Side-chain replacements in a minibinder against a Shimia FAS1-like dehydratase domain

Target sequence: MGIFNRSTKGHVTPPIEVTIERGPLAFFSETIGETDPIYLNPETAQAAGHPDILAPATYAAVVGTFADQIARRKGQPDILELINGDLRVLLHGTEAYTYHGPMFAGDVVTVENEMTDFTDAKGGKLEIAHVTTCITHPTRGLLVEATRSIIHRLG

Starting binder sequence: MRVKLSREELEELRELLISWHEKAKEKMPDWPDPKPPGKKPRTVEFDLSGREWFLLYFGLEDLMEEAR

Here is the predicted structure of the unmutated complex.
Amino acid sequence: MGIFNRSTKGHVTPPIEVTIERGPLAFFSETIGETDPIYLNPETAQAAGHPDILAPATYAAVVGTFADQIARRKGQPDILELINGDLRVLLHGTEAYTYHGPMFAGDVVTVENEMTDFTDAKGGKLEIAHVTTCITHPTRGLLVEATRSIIHRLG
Amino acid sequence: MRVKLSREELEELRELLISWHEKAKEKMPDWPDPKPPGKKPRTVEFDLSGREWFLLYFGLEDLMEEAR
Repeated sequence: MGIFNRSTKGHVTPPIEVTIERGPLAFFSETIGETDPIYLNPETAQAAGHPDILAPATYAAVVGTFADQIARRKGQPDILELINGDLRVLLHGTEAYTYHGPMFAGDVVTVENEMTDFTDAKGGKLEIAHVTTCITHPTRGLLVEATRSIIHRLG
Repeated sequence: MRVKLSREELEELRELLISWHEKAKEKMPDWPDPKPPGKKPRTVEFDLSGREWFLLYFGLEDLMEEAR
């Protein structure tokens, strides 16, 4: 018998709106060593045809984190709570980010998570939760799809 | 769950994010255009140790609070 709450298969979390704010975005870009002015200077970004500074691809992780903060303030369980995840038996995880389009400061995007599947491996010694996160823009559609495999070691 | 990372843990998270950023730039040299016309969207994959997963999943909020 595994630890994951498999009855959550197919559950999609309520959508959370996240605003891409210039200050935090520029801070993140600087933190990861990005120096190109298109990420830091709105005038340069606008001269290149963008609405505001560009988010690096990795900012998708920050957007997910901010969505989790907002959900917690609304009293909603996070993904680990929903699936009954246990960090003490976490072996490792895999993540795959598929990019359909960029984000810019000023964007308001929506984040949803789906508990897509639960599988077993190694004769039941590993238990795997599969979660998909989607970040969607109201007029530009799906921007980022993240698929995650969260792996428990059971024995 | 909310955690407060040590200075060493924050630096480890920063290094993980830099490594990810560099991988993304290799996979998507045309960023912000990850999907040139007629092509499938680009995917960036990585395996994370349990520690790296913990830092990313629980520590990023702490890192971003320094932005204030």

The target is a FAS1-like dehydratase domain-containing protein from Shimia, possibly just one domain of it. The 68-residue binder lays two helices against a largely hydrophobic surface that includes target Phe27, Phe28, Val62 and Leu80. Its strand pairs with the target strand from Gly93 to Tyr99, and a long loop reaches toward target Leu54 and Pro102. All structures and binding outcomes here come from computation, not experiment.

Each variant is compared with the parent, meaning the best design so far. Replacements are always on the binder.

The first variant combines W20F, P32V and R42Y. Binder Trp20 packs against target Thr58, Ala61 and Tyr97, Pro32 against Leu54 and Pro102, and Arg42 pairs its backbone with Tyr99. According to the structural model, binding is essentially unaffected, so the parent stays. Phe20 loses target Ala61, while Val32 trades Pro102 for Ile38, Tyr39 and a backbone hydrogen bond to His50. Gains and losses may cancel.

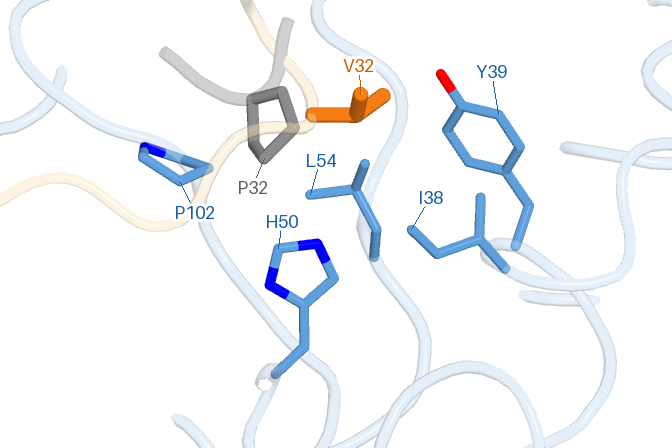
P32V near target Ile38, Tyr39, His50, Leu54 and Pro102, with the old side chain gray, the new one orange and the target blue. Only one of the repeated predictions is pictured each time, with dashes for its possible hydrogen bonds; the text counts only contacts that most of the models share.

Next come K35A, F46L and E66Q. Binder Lys35 has no steady contact, Phe46 packs on target Glu95 and Tyr97, and Glu66 lies against Phe27. Predicted binding goes up, and this variant becomes the parent. Leu46 keeps the backbone bond to target Glu95 and the packing on Tyr97, Gln66 only grazes Phe27, and Ala35 touches nothing steadily. These contacts don't explain the gain.

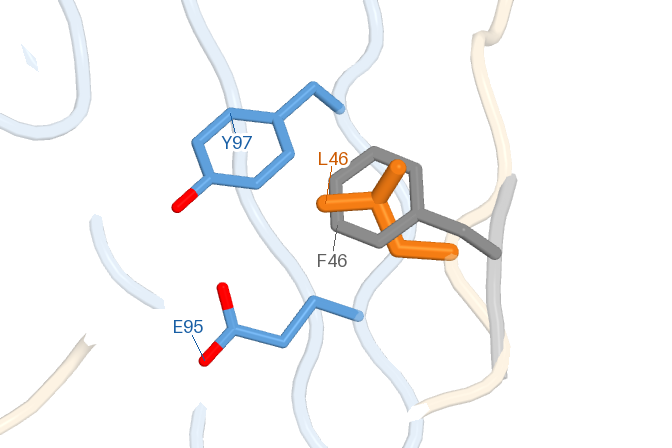
F46L beside target Glu95 and Tyr97.

I18V and Y57I alter binder residues resting on target Ile32 and Leu80, respectively. Relative to the parent, the pair seems to leave modelled complex formation unaffected, and is not kept. Val18 still reaches target Ile32, while Ile57 leaves Leu80 and just brushes Glu95. The ring at 57 apparently contributes little.

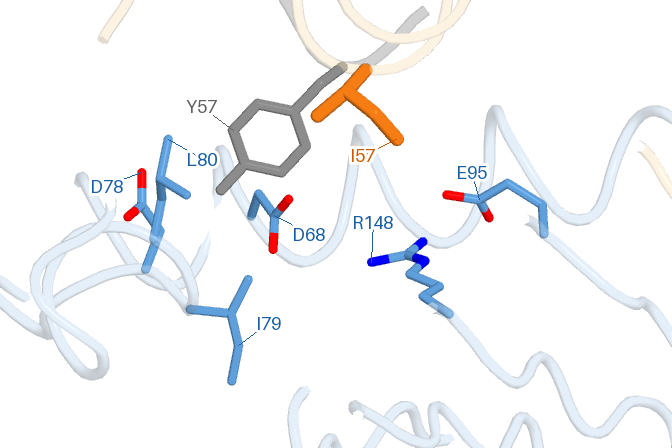
Y57I among target Asp78, Ile79, Leu80, Glu95 and Arg148.

Another variant carries P32S, L56A and E61R. Binder Pro32 packs on target His50, Leu54 and Pro102, Leu56 grazes Ala61 and Glu95, and Glu61 hydrogen-bonds to Gln69 and forms a salt bridge with Arg72. The model predicts decreased binding. Ser32 and Ala56 make little contact. Arg61 finds a salt bridge with target Asp78 but sits close to the likewise positive Arg72, so repulsion and lost packing could both contribute.

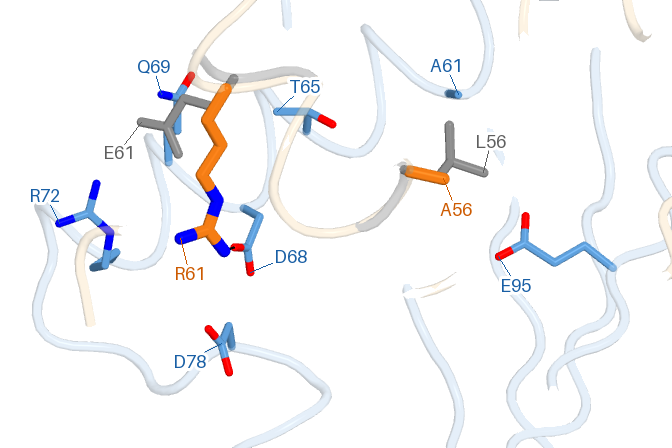
E61R and L56A near target Ala61, Thr65, Gln69, Arg72 and Asp78.

P32I, T43E and L46V change that same proline and two binder strand residues: Thr43, which packs on target Ala96 and hydrogen-bonds to Thr98, and Leu46, which touches Tyr97. Computed binding is down against the parent. Ile32 makes the same contacts as the tolerated Val32, so suspicion falls more on the strand, where Glu43 loses the hydrogen bond and Val46 no longer reaches target Tyr97.

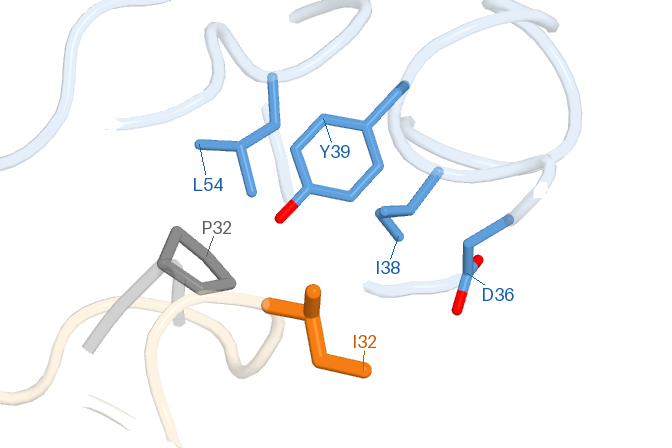
P32I near target Ile38, Tyr39 and Leu54, with the old binder laid onto the new pose.

Now take V44T, L60R and E61Q. Binder Val44 packs on target Tyr99, Leu60 on Ala61, Val62 and Thr65, and Glu61 pairs with Arg72. In the model, these replacements seem to disfavor complex formation. Thr44 and Arg60 add hydrogen bonds to target Tyr99 and Thr65, but Arg60 loses Val62, and Gln61 reduces the salt bridge to a hydrogen bond. Bringing a charge into a mostly nonpolar spot is one plausible cost.

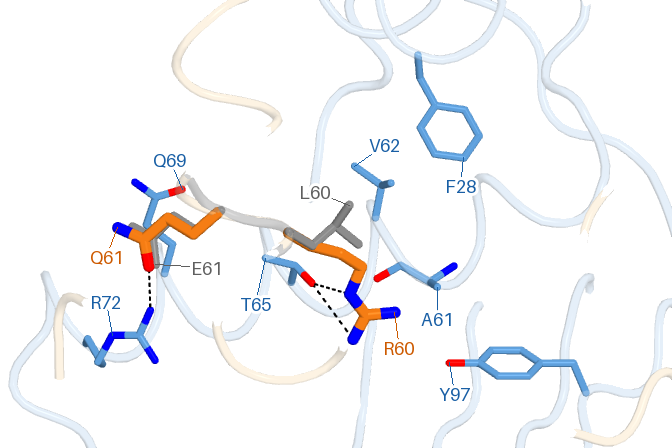
L60R and E61Q with target Ala61, Val62, Thr65, Gln69 and Arg72.

W20F returns with A67S. Binder Trp20 sits on target Thr58, Ala61 and Tyr97, and Ala67 on Phe27. According to the structural model, the pair increases binding, making this the new parent. Phe20 keeps target Thr58 and Tyr97, binder His21 now reaches Thr58, and Ser67 adds Pro24. A smaller ring may let the first helix settle closer, but W20F also appeared in a neutral variant, and neither replacement is tested alone.

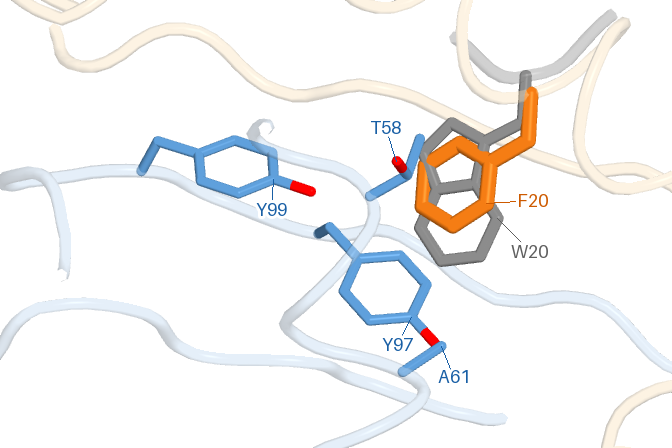
W20F beside target Thr58, Ala61, Tyr97 and Tyr99.

D47E and F54M follow. Binder Asp47 hydrogen-bonds to target His92, and Phe54 packs on Leu87. Predicted binding is flat, and the parent stays. Glu47 rests on target His92 without the hydrogen bond, and Met54 touches both Leu87 and Leu90. A flexible hydrophobic side chain seems an adequate substitute for this ring.

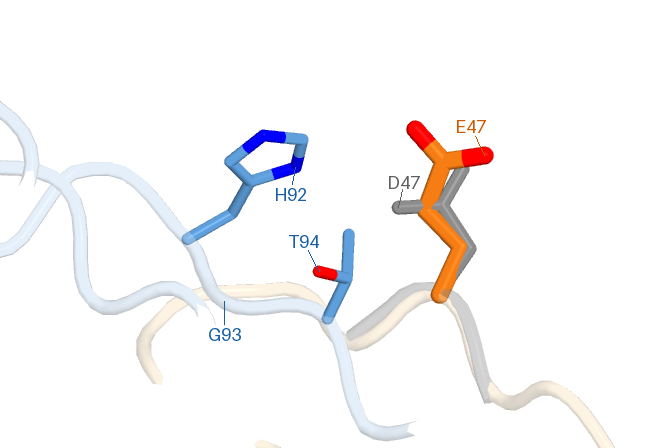
D47E near target His92, Gly93 and Thr94.

V3P, P36E and R42F all fall in binder loops. Val3 and Pro36 have no steady contacts, while Arg42 bonds to target Tyr99 through the backbone. Relative to the parent, the set is predicted to disfavor complex formation. Phe42 keeps that bond and packs on target Tyr99, but binder Met28 loses the same tyrosine, and Met1 loses Asp78. Pro3 and Glu36 make no steady contact.

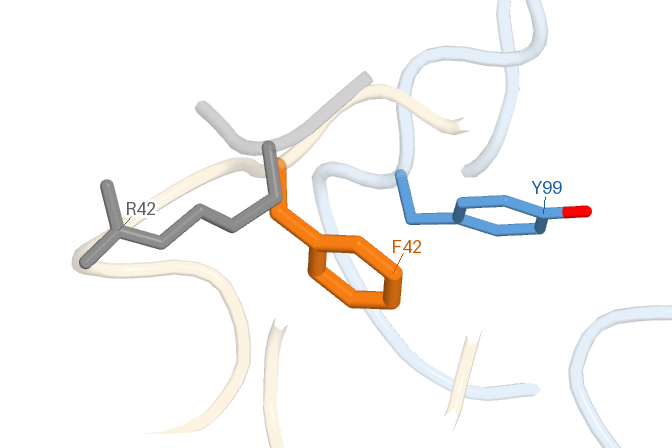
R42F beside target Tyr99.

P36E and R42F are then tried without V3P, again replacing a proline clear of the target and the arginine paired with target Tyr99. Modelled binding decreases, so V3P is not needed for the loss. Phe42 again gains target Tyr99 as binder Met28 loses it, and binder Trp31 leaves Tyr39. The new ring may crowd the loop, or removing the proline may loosen it.

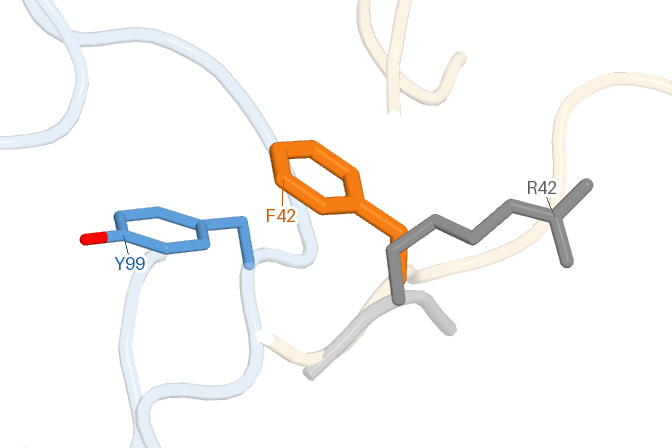
R42F and target Tyr99.

G38I, R42F and W53V come together next. Binder Gly38 has no steady contact, Arg42 pairs with target Tyr99, and Trp53 covers Leu80, Leu90, Gly93 and Ile150 while hydrogen-bonding to Glu95. Predicted binding is down. Ile38 gains target His100 and Gly101, Val53 retains only Leu90, and binder Trp31 loses Tyr39 and Leu54. The lost indole contacts are conspicuous, but the disturbed loop could equally be responsible.

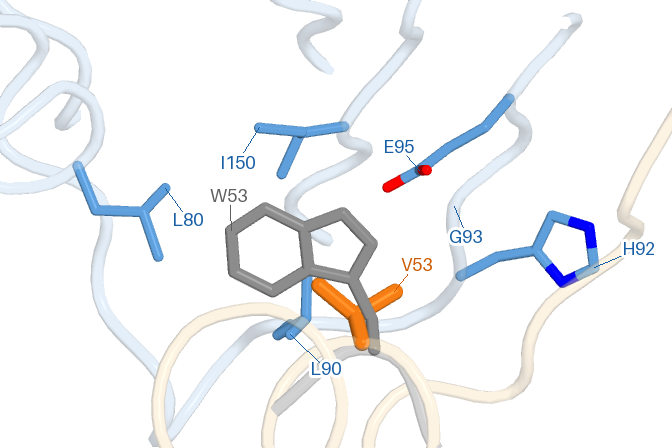
W53V among target Leu80, Leu90, Gly93, Glu95 and Ile150.

Consider L17W, I18V and T43S. Binder Leu17 packs on target Phe28, Ile18 on Ile32, and Thr43 on Ala96, with a hydrogen bond to Thr98. The combination seems to disfavor the modelled complex. Trp17 additionally reaches target Ile32, Thr58, Ala61 and Val62, yet binder Arg14 loses its bond to Thr31 and His21 leaves Thr58. The bulky ring may displace the helix. Val18 holds its contact, while Ser43 gives up target Ala96.

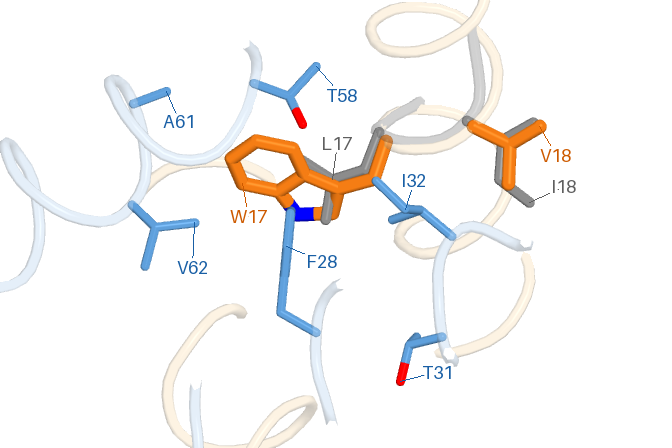
L17W and I18V against target Phe28, Ile32, Thr58, Ala61 and Val62.

I18L and Q66L replace binder residues touching target Ile32 and Phe27. According to the structural model, binding is about unchanged, and neither is carried forward. Each leucine keeps its predecessor's partner, suggesting that neither spot demands an exact shape.

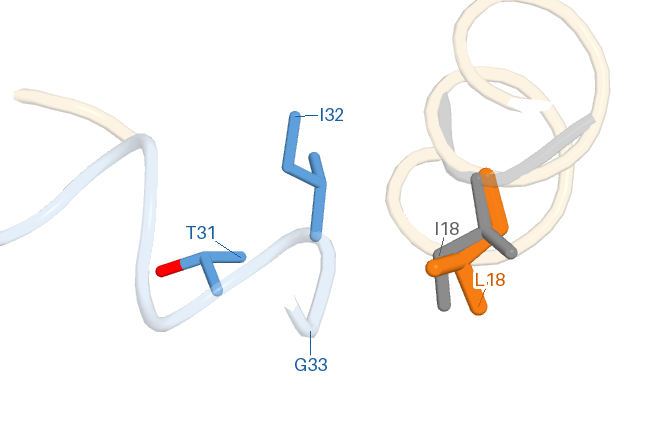
I18L near target Thr31, Ile32 and Gly33.

The next pair is V44L and E61V. Binder Val44 packs on target Tyr99, and Glu61 engages Gln69 and Arg72. Computed binding goes down. Leu44 keeps its backbone bond to target Tyr97 but loses Tyr99, while Val61 packs on Thr65 and Gln69 with no polar bonds. Arginine, glutamine and valine at 61 all appear in losing variants, which points to the salt bridge, although each came with other changes.

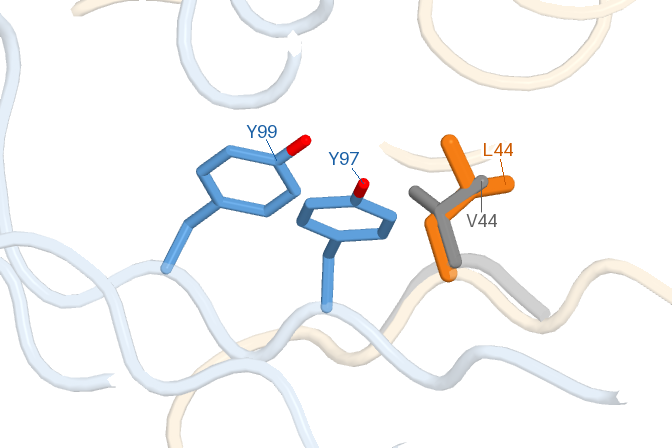
V44L beside target Tyr97 and Tyr99.

H21T and M64Y involve both binder helices. His21 touches target Ile32 and Thr58 and hydrogen-bonds to Glu34, while Met64 nestles among Pro24, Phe27, Phe28, Val62 and Phe66. Relative to the parent, they are predicted to disfavor complex formation. Thr21 swaps the bond to target Glu34 for one to Thr58. Tyr64 bonds to the backbone of target Pro24 but loses Phe28, perhaps because a rigid ring fits this pocket less well.

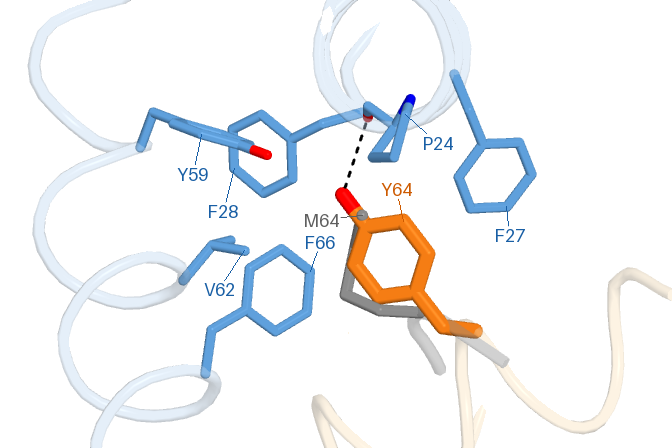
M64Y among target Pro24, Phe27, Phe28, Val62 and Phe66.

R42F is now paired with E65Q. Binder Arg42 has its backbone bond to target Tyr99, and Glu65 only skims Gln69. The model predicts decreased binding. Both positions keep their contacts, but binder Trp31 loses target Pro56, and Pro34 loses Tyr99 and His100. Every R42F variant fares worse and sheds loop contacts, making it the likely culprit, though it is never isolated and tyrosine there was tolerated in an earlier background.

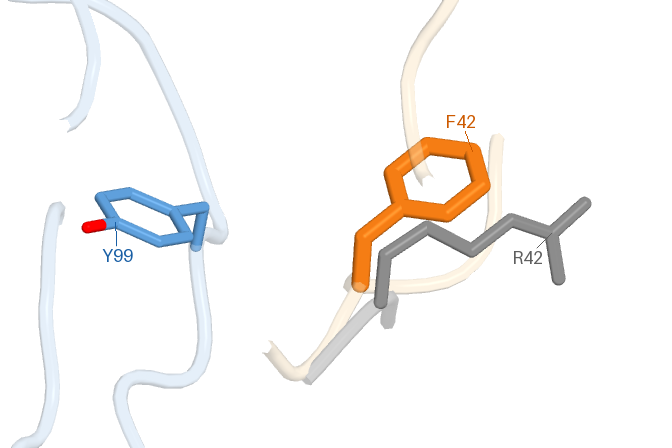
R42F next to target Tyr99.

Another variant has R14K, E45R and Y57L. Binder Arg14 packs on target Thr31 and hydrogen-bonds to its backbone, Glu45 grazes Glu95 and Ala96, and Tyr57 now rests on Ile79. Predicted binding is flat, so the parent stays. Lys14 keeps only the packing, Arg45 settles on target Ala96, and Leu57 just brushes Arg148. Again, the tyrosine looks dispensable.

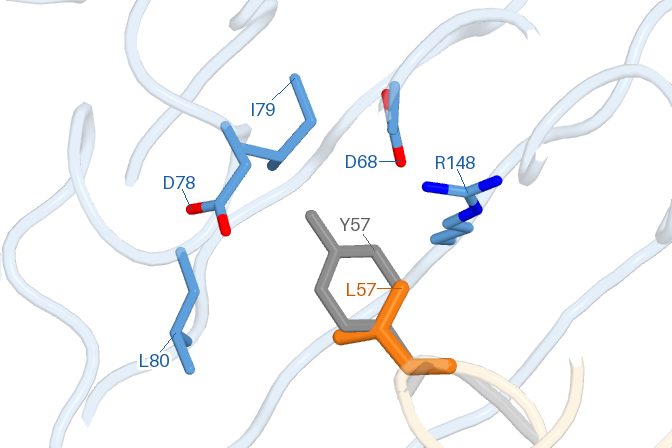
Y57L near target Asp78, Ile79, Leu80 and Arg148.

R14K is also tried with P34S and W53A. Binder Arg14 holds target Thr31, Pro34 lies on Tyr99, His100 and Gly101, and Trp53 spans Leu80, Leu90, Gly93, Glu95 and Ile150. Modelled complex formation seems unaffected, and the parent is retained. Ser34 hydrogen-bonds to the target backbone at Tyr99 and His100, while Ala53 hardly touches anything. Either those bonds compensate or Trp53 matters less than its contacts suggest, so the earlier loss cannot simply be blamed on W53V.

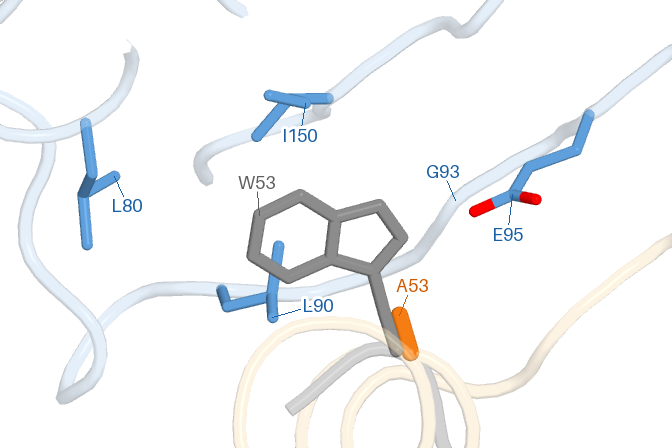
W53A among target Leu80, Leu90, Gly93, Glu95 and Ile150.

P41L, M64I and S67L form another set. Binder Pro41 packs on target Thr98 and His100, Met64 fills its hydrophobic pocket, and Ser67 touches Pro24 and Phe27. According to the structural model, binding decreases. Leu41 keeps its partners, but Ile64 retains only target Phe28 and Phe66, and Leu67 loses Pro24. The shorter, branched isoleucine probably cannot reach across the pocket as methionine does.

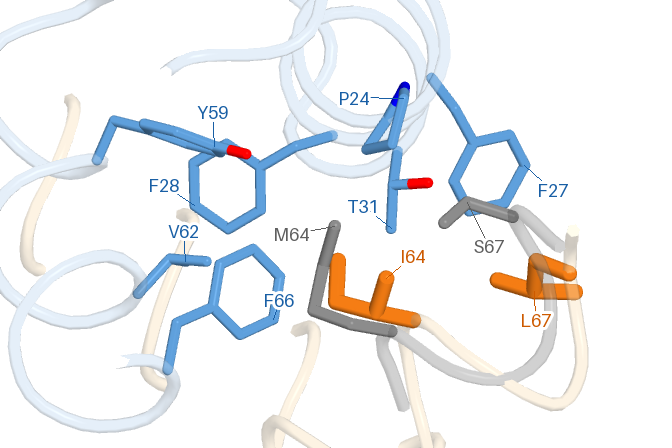
M64I and S67L with target Pro24, Phe27, Phe28, Val62 and Phe66.

The best design overall carries K35A, F46L and E66Q, plus W20F and A67S. It is predicted to bind better than the start, with a confidently modelled interface.

Final binder sequence: MRVKLSREELEELRELLISFHEKAKEKMPDWPDPAPPGKKPRTVELDLSGREWFLLYFGLEDLMEQSR

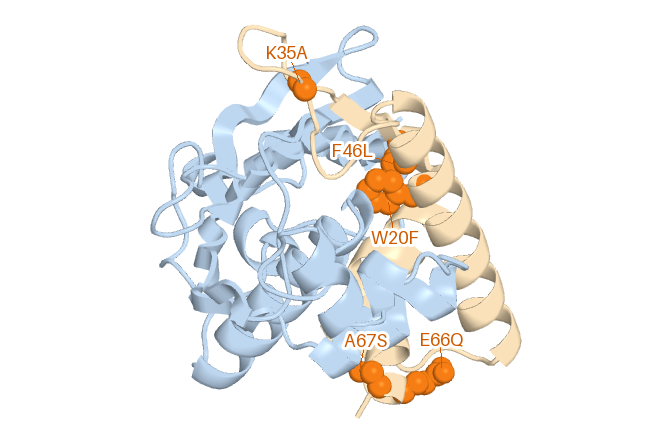
The final complex, with the target pale blue, the binder pale orange and side chains that differ from the start as orange spheres.

Since replacements came in groups, preferences at single positions are inferences. On the binder's second helix, the predictions favor flexible Met64 in the pocket around target Phe27, Phe28 and Phe66, nonpolar Leu60 against Val62, acidic Glu61 opposite Arg72, and a small residue such as Ser67 near Pro24. On its first helix, they favor a modest Leu17, Phe20 over target Thr58 and Tyr97, and His21 within reach of Glu34.

They also favor preserving the backbone pairing along target Gly93 to Tyr99, with Thr43, Val44 and Leu46 on the binder strand. Binder Trp31, never replaced, appears to anchor the loop among target Tyr39, Leu54, Pro56 and Pro102. Binder positions 14, 18, 54, 57 and 66 look tolerant, and even Trp53 can be lost in one combination.

The predictions argue against phenylalanine at binder position 42, tryptophan at 17, arginine at 60, tyrosine or isoleucine at 64, and giving up the negative charge at 61. Extra contacts from a new side chain are not enough, particularly when its neighbors lose theirs.